Side-chain swaps in a minibinder against a Bacillaceae flavodoxin

The target was a flavodoxin from Bacillaceae: MKTIIVYSTMTGTTEFMAEQIAAALTEAGYAVDIAESTNTSPHELAGYDLILIGANTWDEGDLWDEMIDFYEELPEVDLTGKKGAVFGAGDSFYEHFATAVDTMEEALKKQGCELLLDGLKVDVVPDEEIETACKDFARKLDLRCRELGLVQQ

The starting design was a 90-residue minibinder: QRGERAYSYMMKDIKKAFKKAEEKGNPEDLIEMLERLELLLEFYEKRYEMLVKELEEDDLSEKEKAKLRKRIKVAKELIEAIKEGIKEIQ

Computed backbone of the complex, before any changes:
């Protein structure tokens, strides 16, 4: 499956997640492109089968500023028939834990994308826990793609 | 300047949480808040150190250096806000 991961990050946590997921999917045989949201247009998503969005959350549960332009342009594309999932870092210290994940999930669904998993939300935890969660998320994505007949077993 | 705004947003949230805990008058809420802020401080201090180490690598492009400097500035501002917030609560 041709896969893209588009992400935003404030201090690198969501970037680390994107890299861990990309490495695990690449090892499973996926063709994975990874890009920061500032370097990618939503119009490029149509060229992929699996669309992953990494969105960090800050302040009042907001999208990080570097994701805003991507998010605002997303309604211009039709993602019918595409599969996707969302992940991101948050901090449960704030009232609105990782709500940027929910925001991007809703945006993808609104454009016709089928979400294969519940979004992966990571709190302030050691990198080893993040790595384990990301590898598990990639494994579950691969299982779902195989169950749907999108990838040969 | 996105980095300078990180300080202001973190400090705003700290003050908001402190005001809520103070209004409820439950000292356990303030203790829990301080414990959470110390964990968050440790996390961003580790992130800052990792980013500084990464910036010191040879053969980075100017675009890669600029990205790292921006992330370092944001991490430093978050650390400063958390330290100041802890000090103001105590």
């Amino acid at each position: 499956m041709k896969t893209i991961i588009v992400y935003s990050t404030m201090t690198g946590t969501t970037e680390f997640m994107a890299e861990q997921i990309a490495a695990a999917l690449t090892e499973a045989g996926y063709a994975v492109d990874i890009a920061e949201s500032t370097n990618t247009s939503p119009h490029e998503l149509a060229g992929y089968d699996l669309i992953l969005i990494g969105a960090n959350t800050w302040d009042e549960g907001d999208l990080w500023d570097e994701m805003i332009d991507f998010y605002e342009e997303l309604p211009e594309v039709d993602l019918t028939g595409k599969k996707g999932a969302v992940f991101g870092a948050g901090d449960s210290f704030y009232e609105h834990f990782a709500t940027a994940v929910d925001t991007m999930e809703e945006a993808l669904k609104k454009q016709g994308c089928e979400l294969l998993l519940d979004g992966l939300k990571v709190d302030v935890v050691p990198d080893e826990e993040i790595e384990t969660a990301c590898k598990d998320f990639a494994r579950k994505l691969d299982l779902r793609c195989r169950e749907l007949g999108l990838v040969q077993q | 300047q996105r980095g300078e705004r990180a300080y202001s947003y973190m400090m705003k949230d700290i003050k908001k949480a402190f005001k809520k805990a103070e209004e409820k008058g439950n000292p356990e809420d303030l203790i829990e808040m301080l414990e959470r802020l110390e964990l968050l401080l440790e996390f961003y201090e580790k992130r800052y150190e990792m980013l500084v180490k990464e910036l010191e690598e040879d053969d980075l492009s100017e675009k890669e250096k600029a990205k790292l400097r921006k992330r370092i500035k944001v991490a430093k501002e978050l650390i400063e806000a958390i330290k100041e917030g802890i000090k103001e609560i105590q």

The site consisted mostly of loops and was rich in acidic residues, including target Glu15, Glu36, Asp59, Glu60, Asp91, Asp123 and Asp127. Target Met10, Trp58, Phe93, Tyr94 and Val124 offered nonpolar surface among those charges. Binder helix 1 lay against the target's Trp58 and Phe93 loops, helix 2 ran from Phe93 past Val124 to Asp127, and helix 3 met Met10, Thr11 and the nearby glutamates.

The structures here were computed, so every effect on binding is a prediction and none is a measurement. Each candidate was made from, and compared with, the best design so far, which I call the reference.

1. The first candidate combined L37G and F43L in helix 2, where Leu37 had rested against target Phe93 and Phe43 against target Val124. It ranked worse than the starting design, which remained the reference. The model could not place it reliably, so there were no new contacts to read. Both swaps removed nonpolar surface, and glycine also tends to loosen a helix, so either could have been responsible.

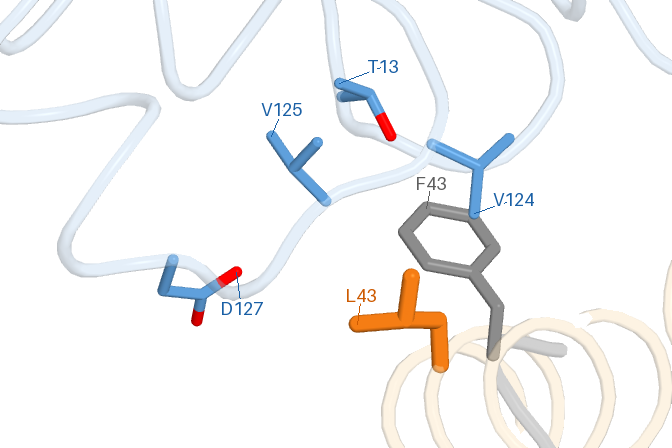
The F43L swap near target Thr13, Val124, Val125 and Asp127, with the old side chain gray, the new one orange and target residues blue. Throughout, dashed lines are the polar contacts of just the one model drawn; the text goes by what most predictions agree on, which may be fewer bonds.

2. R71T and A75L both changed helix 3. Arg71 had formed salt bridges with target Glu15 and Glu36 and leaned on target Thr11, which Ala75 only grazed. The ranking was about the same, and the reference stayed. Thr71 and Leu75 both packed against target Thr11, while the salt bridges at position 71 disappeared and several contacts changed elsewhere. Added packing may have offset the lost charge pairing.

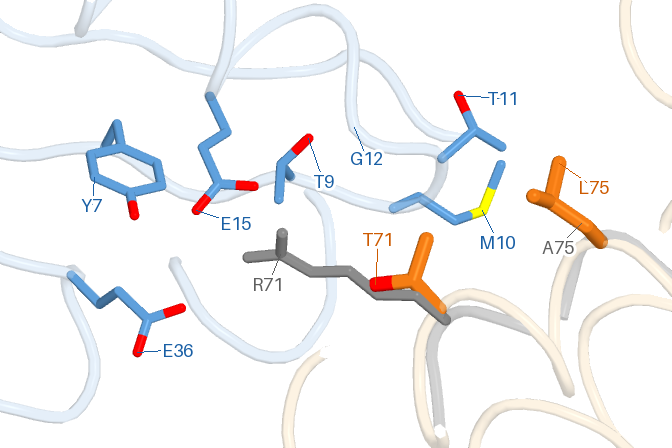
R71T and A75L beside target Met10, Thr11, Glu15 and Glu36.

3. K12R in helix 1 came with R71S. Lys12 had paired with target Asp59, and Arg71 had its contacts with target Thr11, Glu15 and Glu36. By the model, this candidate was about as likely to bind as the reference, and it was not kept. Arg12 reached both Asp59 and Glu60 on the target, and Ser71 hydrogen-bonded to the backbone of target Met10. A small polar residue again seemed tolerable at 71, though the companion swap could have hidden a cost.

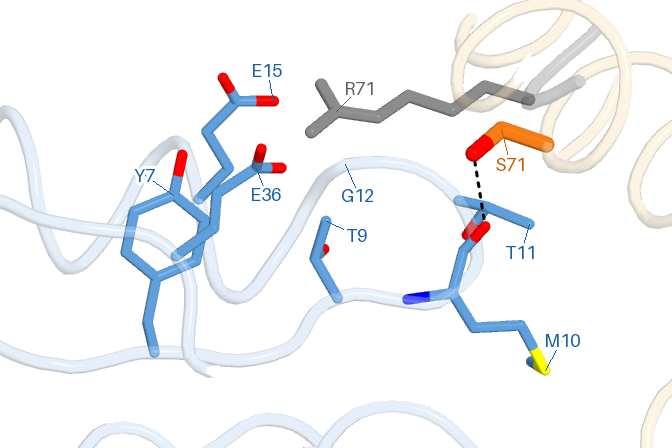
R71S with target Met10, Thr11, Glu15 and Glu36 around it.

4. D13T and K67R altered helices 1 and 3. Asp13 had touched target Tyr94 while sitting near the like charge of target Asp59, and Lys67 had bridged to target Glu15 and Glu36. The candidate ranked better and became the reference. Binder Thr13 packed against target Phe93 as well as Tyr94, while Arg67 kept the salt bridges and added packing on Glu36. Relief of charge repulsion is an appealing explanation, but neither swap was tested alone.

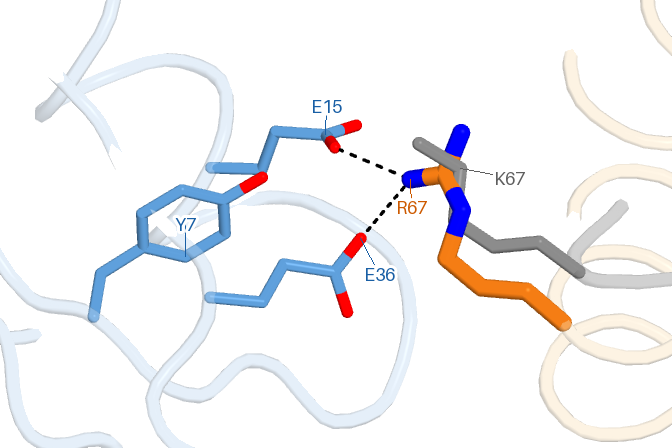
K67R next to target Tyr7, Glu15 and Glu36.

5. Q1M was paired with R47Y. Gln1, at the binder's N-terminus, had no lasting target contact, whereas Arg47 in helix 2 hydrogen-bonded to target Thr13 and formed a salt bridge with target Asp127. The model judged the result far less likely to bind and gave no dependable pose. I suspect position 47, since tyrosine cannot replace a positive charge beside an aspartate, although Q1M was not ruled out.

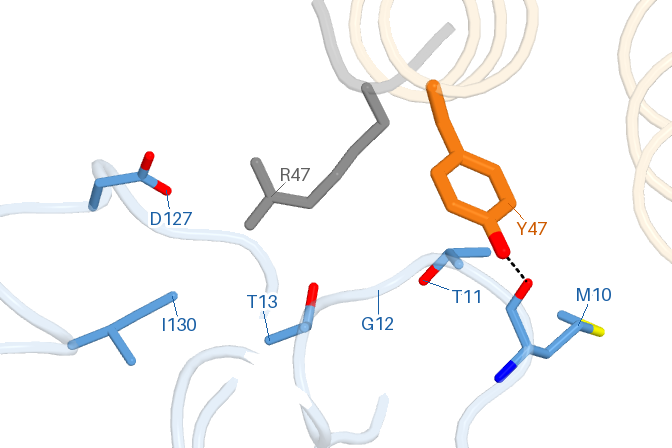
R47Y among target Thr11, Thr13, Asp127 and Ile130.

6. R36Y was a single swap in helix 2. In the reference, Arg36 bridged target Asp91 and Asp123, hydrogen-bonded to Ser92 and lay against Phe93. This candidate ranked worse. Tyr36 still touched target Phe93 and made a hydrogen bond to Asp91, but the salt bridges and the Ser92 bond were gone. A neutral hydroxyl was probably a poor substitute for a charged group able to engage several partners at once.

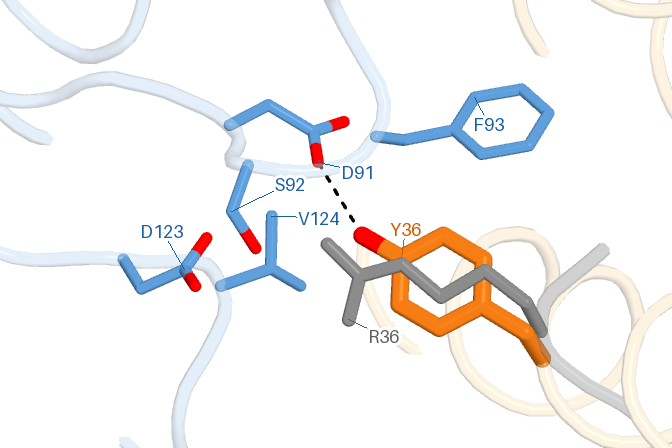
R36Y facing target Asp91, Ser92, Phe93 and Asp123.

7. F43L was now tried alone, replacing the helix 2 ring that lay on target Val124. It ranked far worse, and no trustworthy placement emerged. Leucine is also hydrophobic and is comfortable in a helix, so the size or flat shape of phenylalanine probably mattered here. A swap that looks conservative in a sequence can still be costly at an interface.

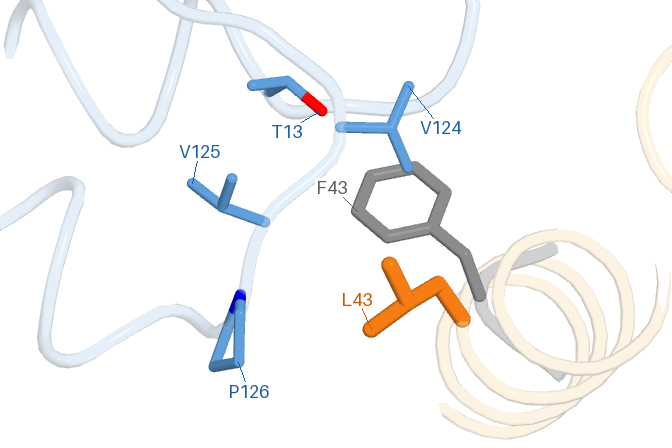
F43L alongside target Thr13, Val124, Val125 and Pro126.

8. L40F changed the helix 2 leucine that touched both Phe93 and Val124 of the target. Binding became far less likely, by the model. The pose was too uncertain to interpret, but a plausible reading is that leucine already filled the space between those target residues, and that a larger, rigid ring could not fit without pushing the surfaces apart.

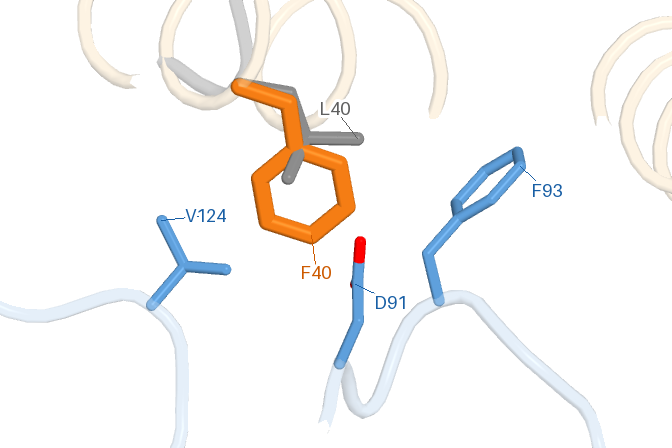
L40F with target Asp91, Phe93 and Val124.

9. L37Q and M50A both fell in helix 2. Leu37 had packed against target Phe93, while Met50 only brushed target Asp127. The pair ranked far worse. Gln37 hardly reached Phe93, Ala50 made no steady contact, and binder Leu40 lost its own hold on Phe93. The likeliest cause was a polar amide disturbing the nonpolar cluster around that ring, though M50A may have contributed.

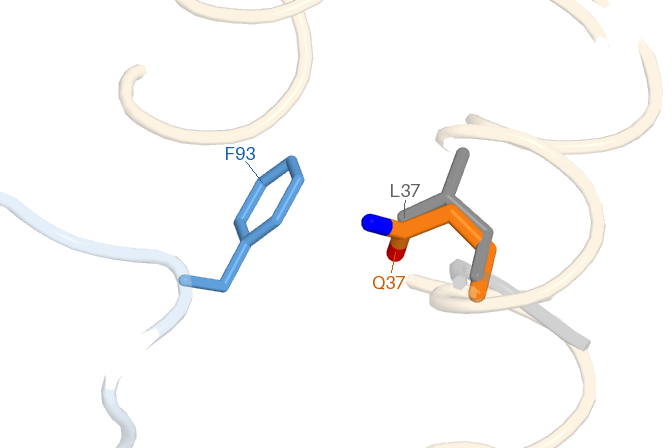
L37Q beside target Phe93.

10. M10L and K15E were made in helix 1. Binder Met10 had lain against target Phe93 and Tyr94, and Lys15 had no regular partner on the target. By the model, this candidate was far less likely to bind. Leu10 kept both aromatic contacts and the new glutamate stayed off the target, so the contacts did not really explain the drop. Binder Lys12 did lose a salt bridge to target Glu60, and reversing a positive charge may have been unfavorable against so acidic a site.

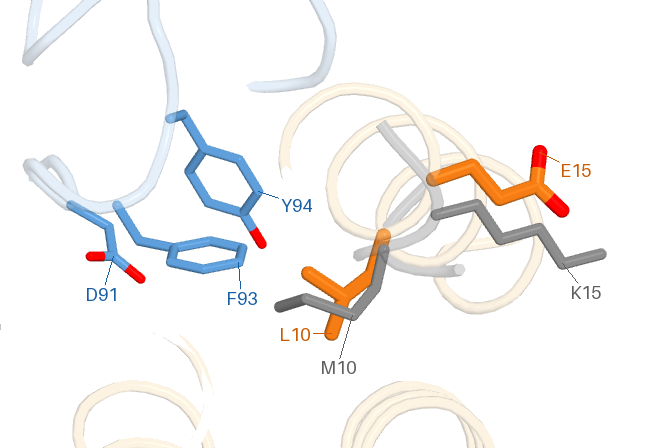
M10L and K15E, shown with target Asp91, Phe93 and Tyr94.

11. R71Y replaced the helix 3 arginine that paired with target Glu15 and Glu36. It ranked worse than the reference. Tyr71 packed against target Thr9, Thr11, Gly12 and Glu15 and hydrogen-bonded to Glu15, yet binder Met10 lost target Tyr94 and binder Lys63 lost a hydrogen bond to target Asn39. Since candidates with threonine or serine here had held level, the bulk of the ring may have mattered along with the missing charge.

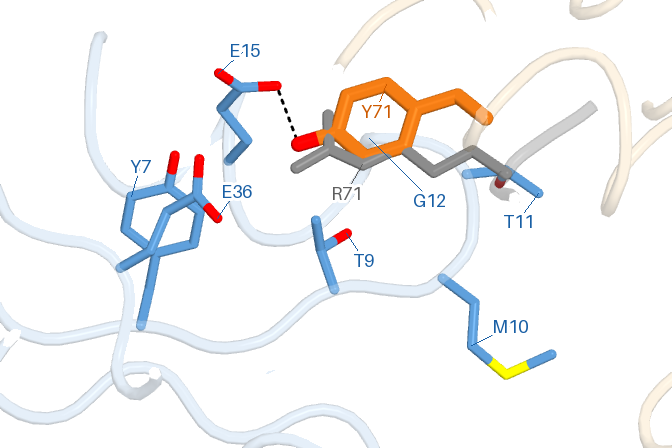
R71Y near target Thr9, Thr11, Gly12, Glu15 and Glu36.

12. T13M was combined with R71F. Binder Thr13 had sat against target Phe93 and Tyr94, and Arg71 had bridged the target's Glu15 and Glu36. The ranking was far worse, with no well-defined complex to inspect. An aromatic ring at 71 had already fared poorly alone, and the longer methionine may have crowded the target's aromatic pair, but the two effects could not be separated.

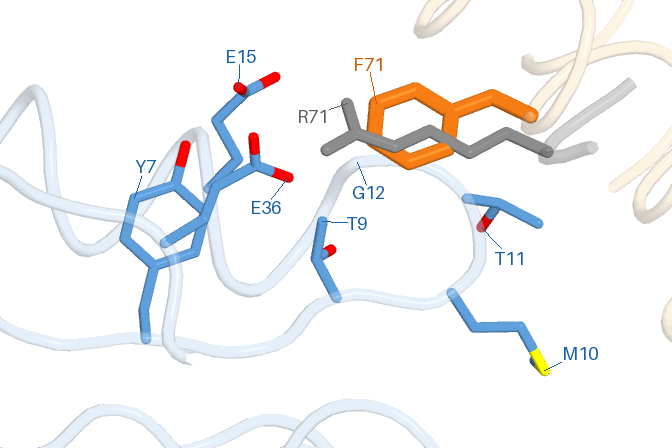
R71F with target Met10, Thr11, Glu15 and Glu36.

13. R36Y returned, this time with Y44H, also in helix 2. Arg36 had engaged target Asp91, Ser92, Phe93 and Asp123, and Tyr44 had hydrogen-bonded to the same Asp91. The model rated the candidate far less likely to bind and could not settle on a pose. The drop exceeded that of R36Y alone, suggesting that the shorter histidine did further harm, perhaps by failing to reach Asp91.

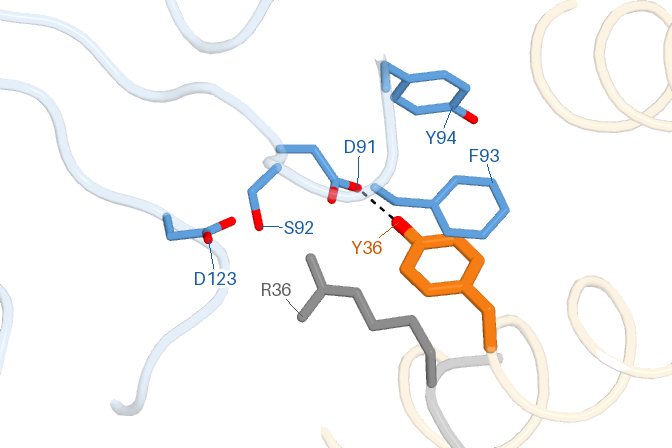
R36Y amid target Asp91, Ser92, Phe93, Tyr94 and Asp123.

14. I31K in helix 2 and E64R in helix 3 changed residues that had no steady contact with the target. This candidate ranked better, and both swaps passed into the reference. Arg64 formed a salt bridge with target Glu15, which binder Arg67 gave up, while Lys31 stayed clear of the interface. Because Glu15 mostly just changed partners, the gain may have come from the binder's more positive overall charge, to which both swaps contributed.

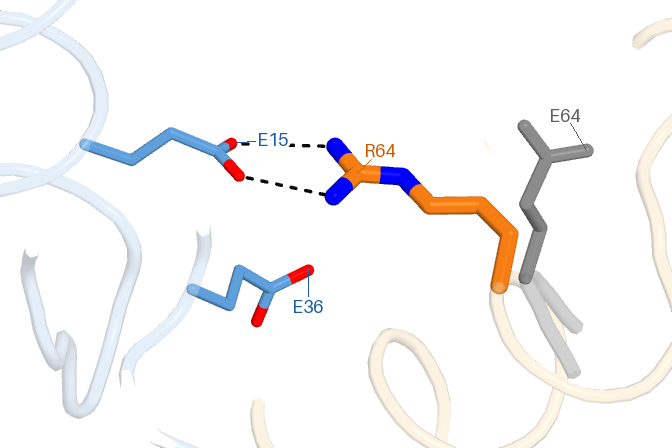
E64R near target Glu15 and Glu36.

15. Y44R put an arginine where the helix 2 tyrosine had hydrogen-bonded to target Asp91. The result was far less likely to bind, by the model, and its position on the target was uncertain. Arginine can pair with aspartate in principle, but it needs suitable room and geometry. Together with Y44H, this suggested that the spot suited tyrosine's shape and hydroxyl, and that positive charge was not helpful everywhere.

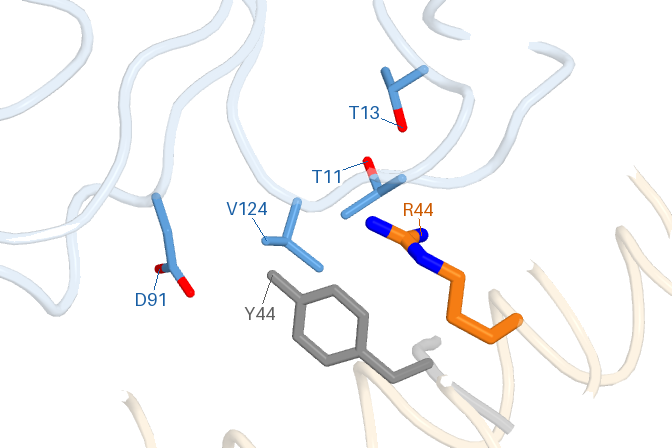
Y44R among target Thr11, Thr13, Asp91 and Val124.

16. Y9K came with F43W. Tyr9 in helix 1 had hydrogen-bonded to the backbone of target Asp59 and touched Asp59, Glu60 and Tyr94, while Phe43 lay on target Val124. The candidate ranked far worse. Lys9 met target Trp58 and Asp65, and Trp43 packed against target Thr13 and Val124 and bonded to the Val125 backbone. However, the binder shifted, and its Met10, Thr13 and Ile14 all lost target Phe93. That loss probably outweighed the new contacts, whichever swap drove the movement.

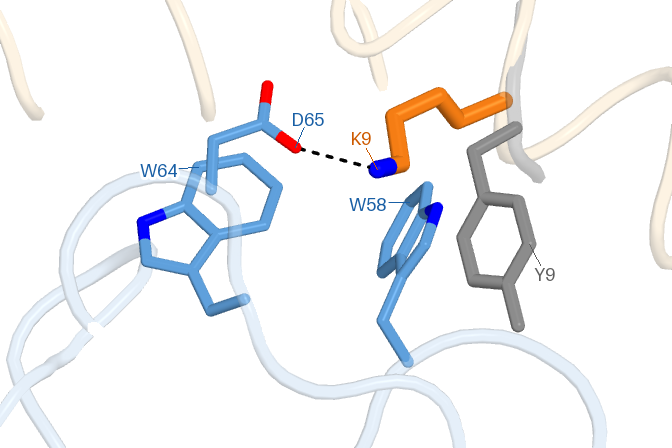
Y9K near target Trp58, Trp64 and Asp65, with the old binder laid onto the new pose.

17. T13L and A75V enlarged two binder side chains. Thr13 had rested on target Phe93 and Tyr94, and Ala75 had just skimmed target Thr11. This pair ranked far worse than the reference. Leu13 kept the aromatic contacts and Val75 packed against Thr11, but binder Val74 lost Thr11 and binder Tyr9 lost target Glu60. Extra bulk may have displaced these neighbors, although such modest changes hardly accounted for the size of the drop.

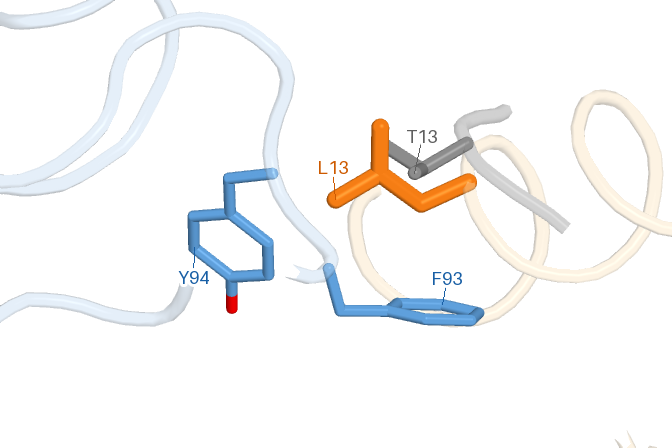
T13L against target Phe93 and Tyr94.

18. Y9S replaced the helix 1 tyrosine that had touched target Asp59, Glu60 and Tyr94 and bonded to the Asp59 backbone. By the model it was more likely to bind, and it became the reference. Ser9 sat against target Trp58 and Asp59 and hydrogen-bonded to Asp59, and binder Lys16 gained a salt bridge with target Glu60. The small side chain probably let the helix fit this loop more closely while retaining a hydroxyl.

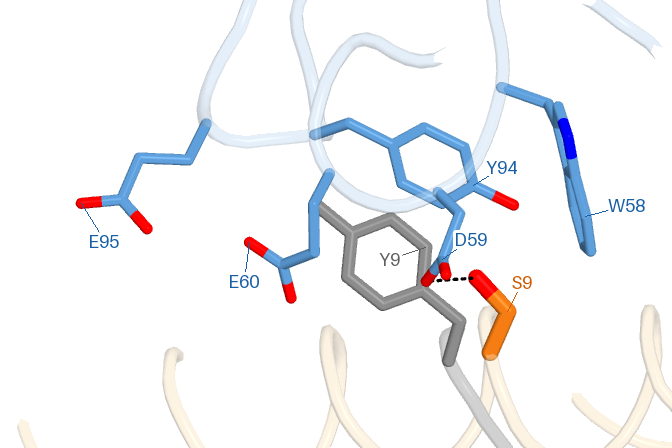
Y9S beside target Trp58, Asp59, Glu60 and Tyr94.

The best design overall was candidate 18, which carried Y9S, D13T, I31K, E64R and K67R. It ranked far better than the start, and its interface was predicted with confidence.

Its sequence was: QRGERAYSSMMKTIKKAFKKAEEKGNPEDLKEMLERLELLLEFYEKRYEMLVKELEEDDLSEKRKARLRKRIKVAKELIEAIKEGIKEIQ

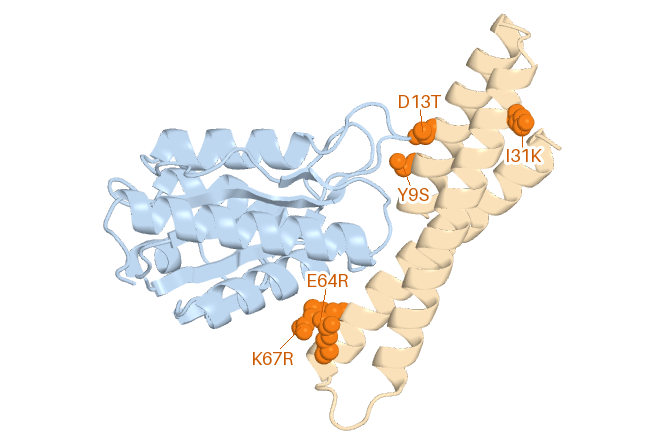
The whole final complex, with the target pale blue, the binder pale orange and the side chains that differ from the start as orange spheres.

For this target, the predictions favored a closely fitted nonpolar center. Binder Met10, Thr13, Ile14, Ala17, Leu37 and Leu40 gathered around target Phe93, while Leu40 and Phe43 covered target Val124. Single swaps argued strongly for keeping leucine at 40 and phenylalanine at 43. In helix 1, small hydroxyl side chains did best at 9 and 13, though only the serine at 9 was tested alone.

Around that center, the predictions favored positive charges and hydrogen-bond donors facing the target's acids. Binder Arg36 served Asp91 and Asp123, Tyr44 served Asp91, and Arg47 served Asp127. Binder Lys12 and Lys16 met the target's Asp59 and Glu60 loop, and arginines at 64, 67 and 71 met its Glu15 and Glu36 patch. Position 71 also tolerated serine or threonine in paired swaps.

The clearest things to avoid were tyrosine at binder positions 36 or 71, phenylalanine at 40, leucine at 43 and arginine at 44. With less certainty, paired swaps also warned against glycine or glutamine at 37, longer side chains at 13, losing Arg47, adding negative charge, and any change that pulled helix 1 away from target Phe93.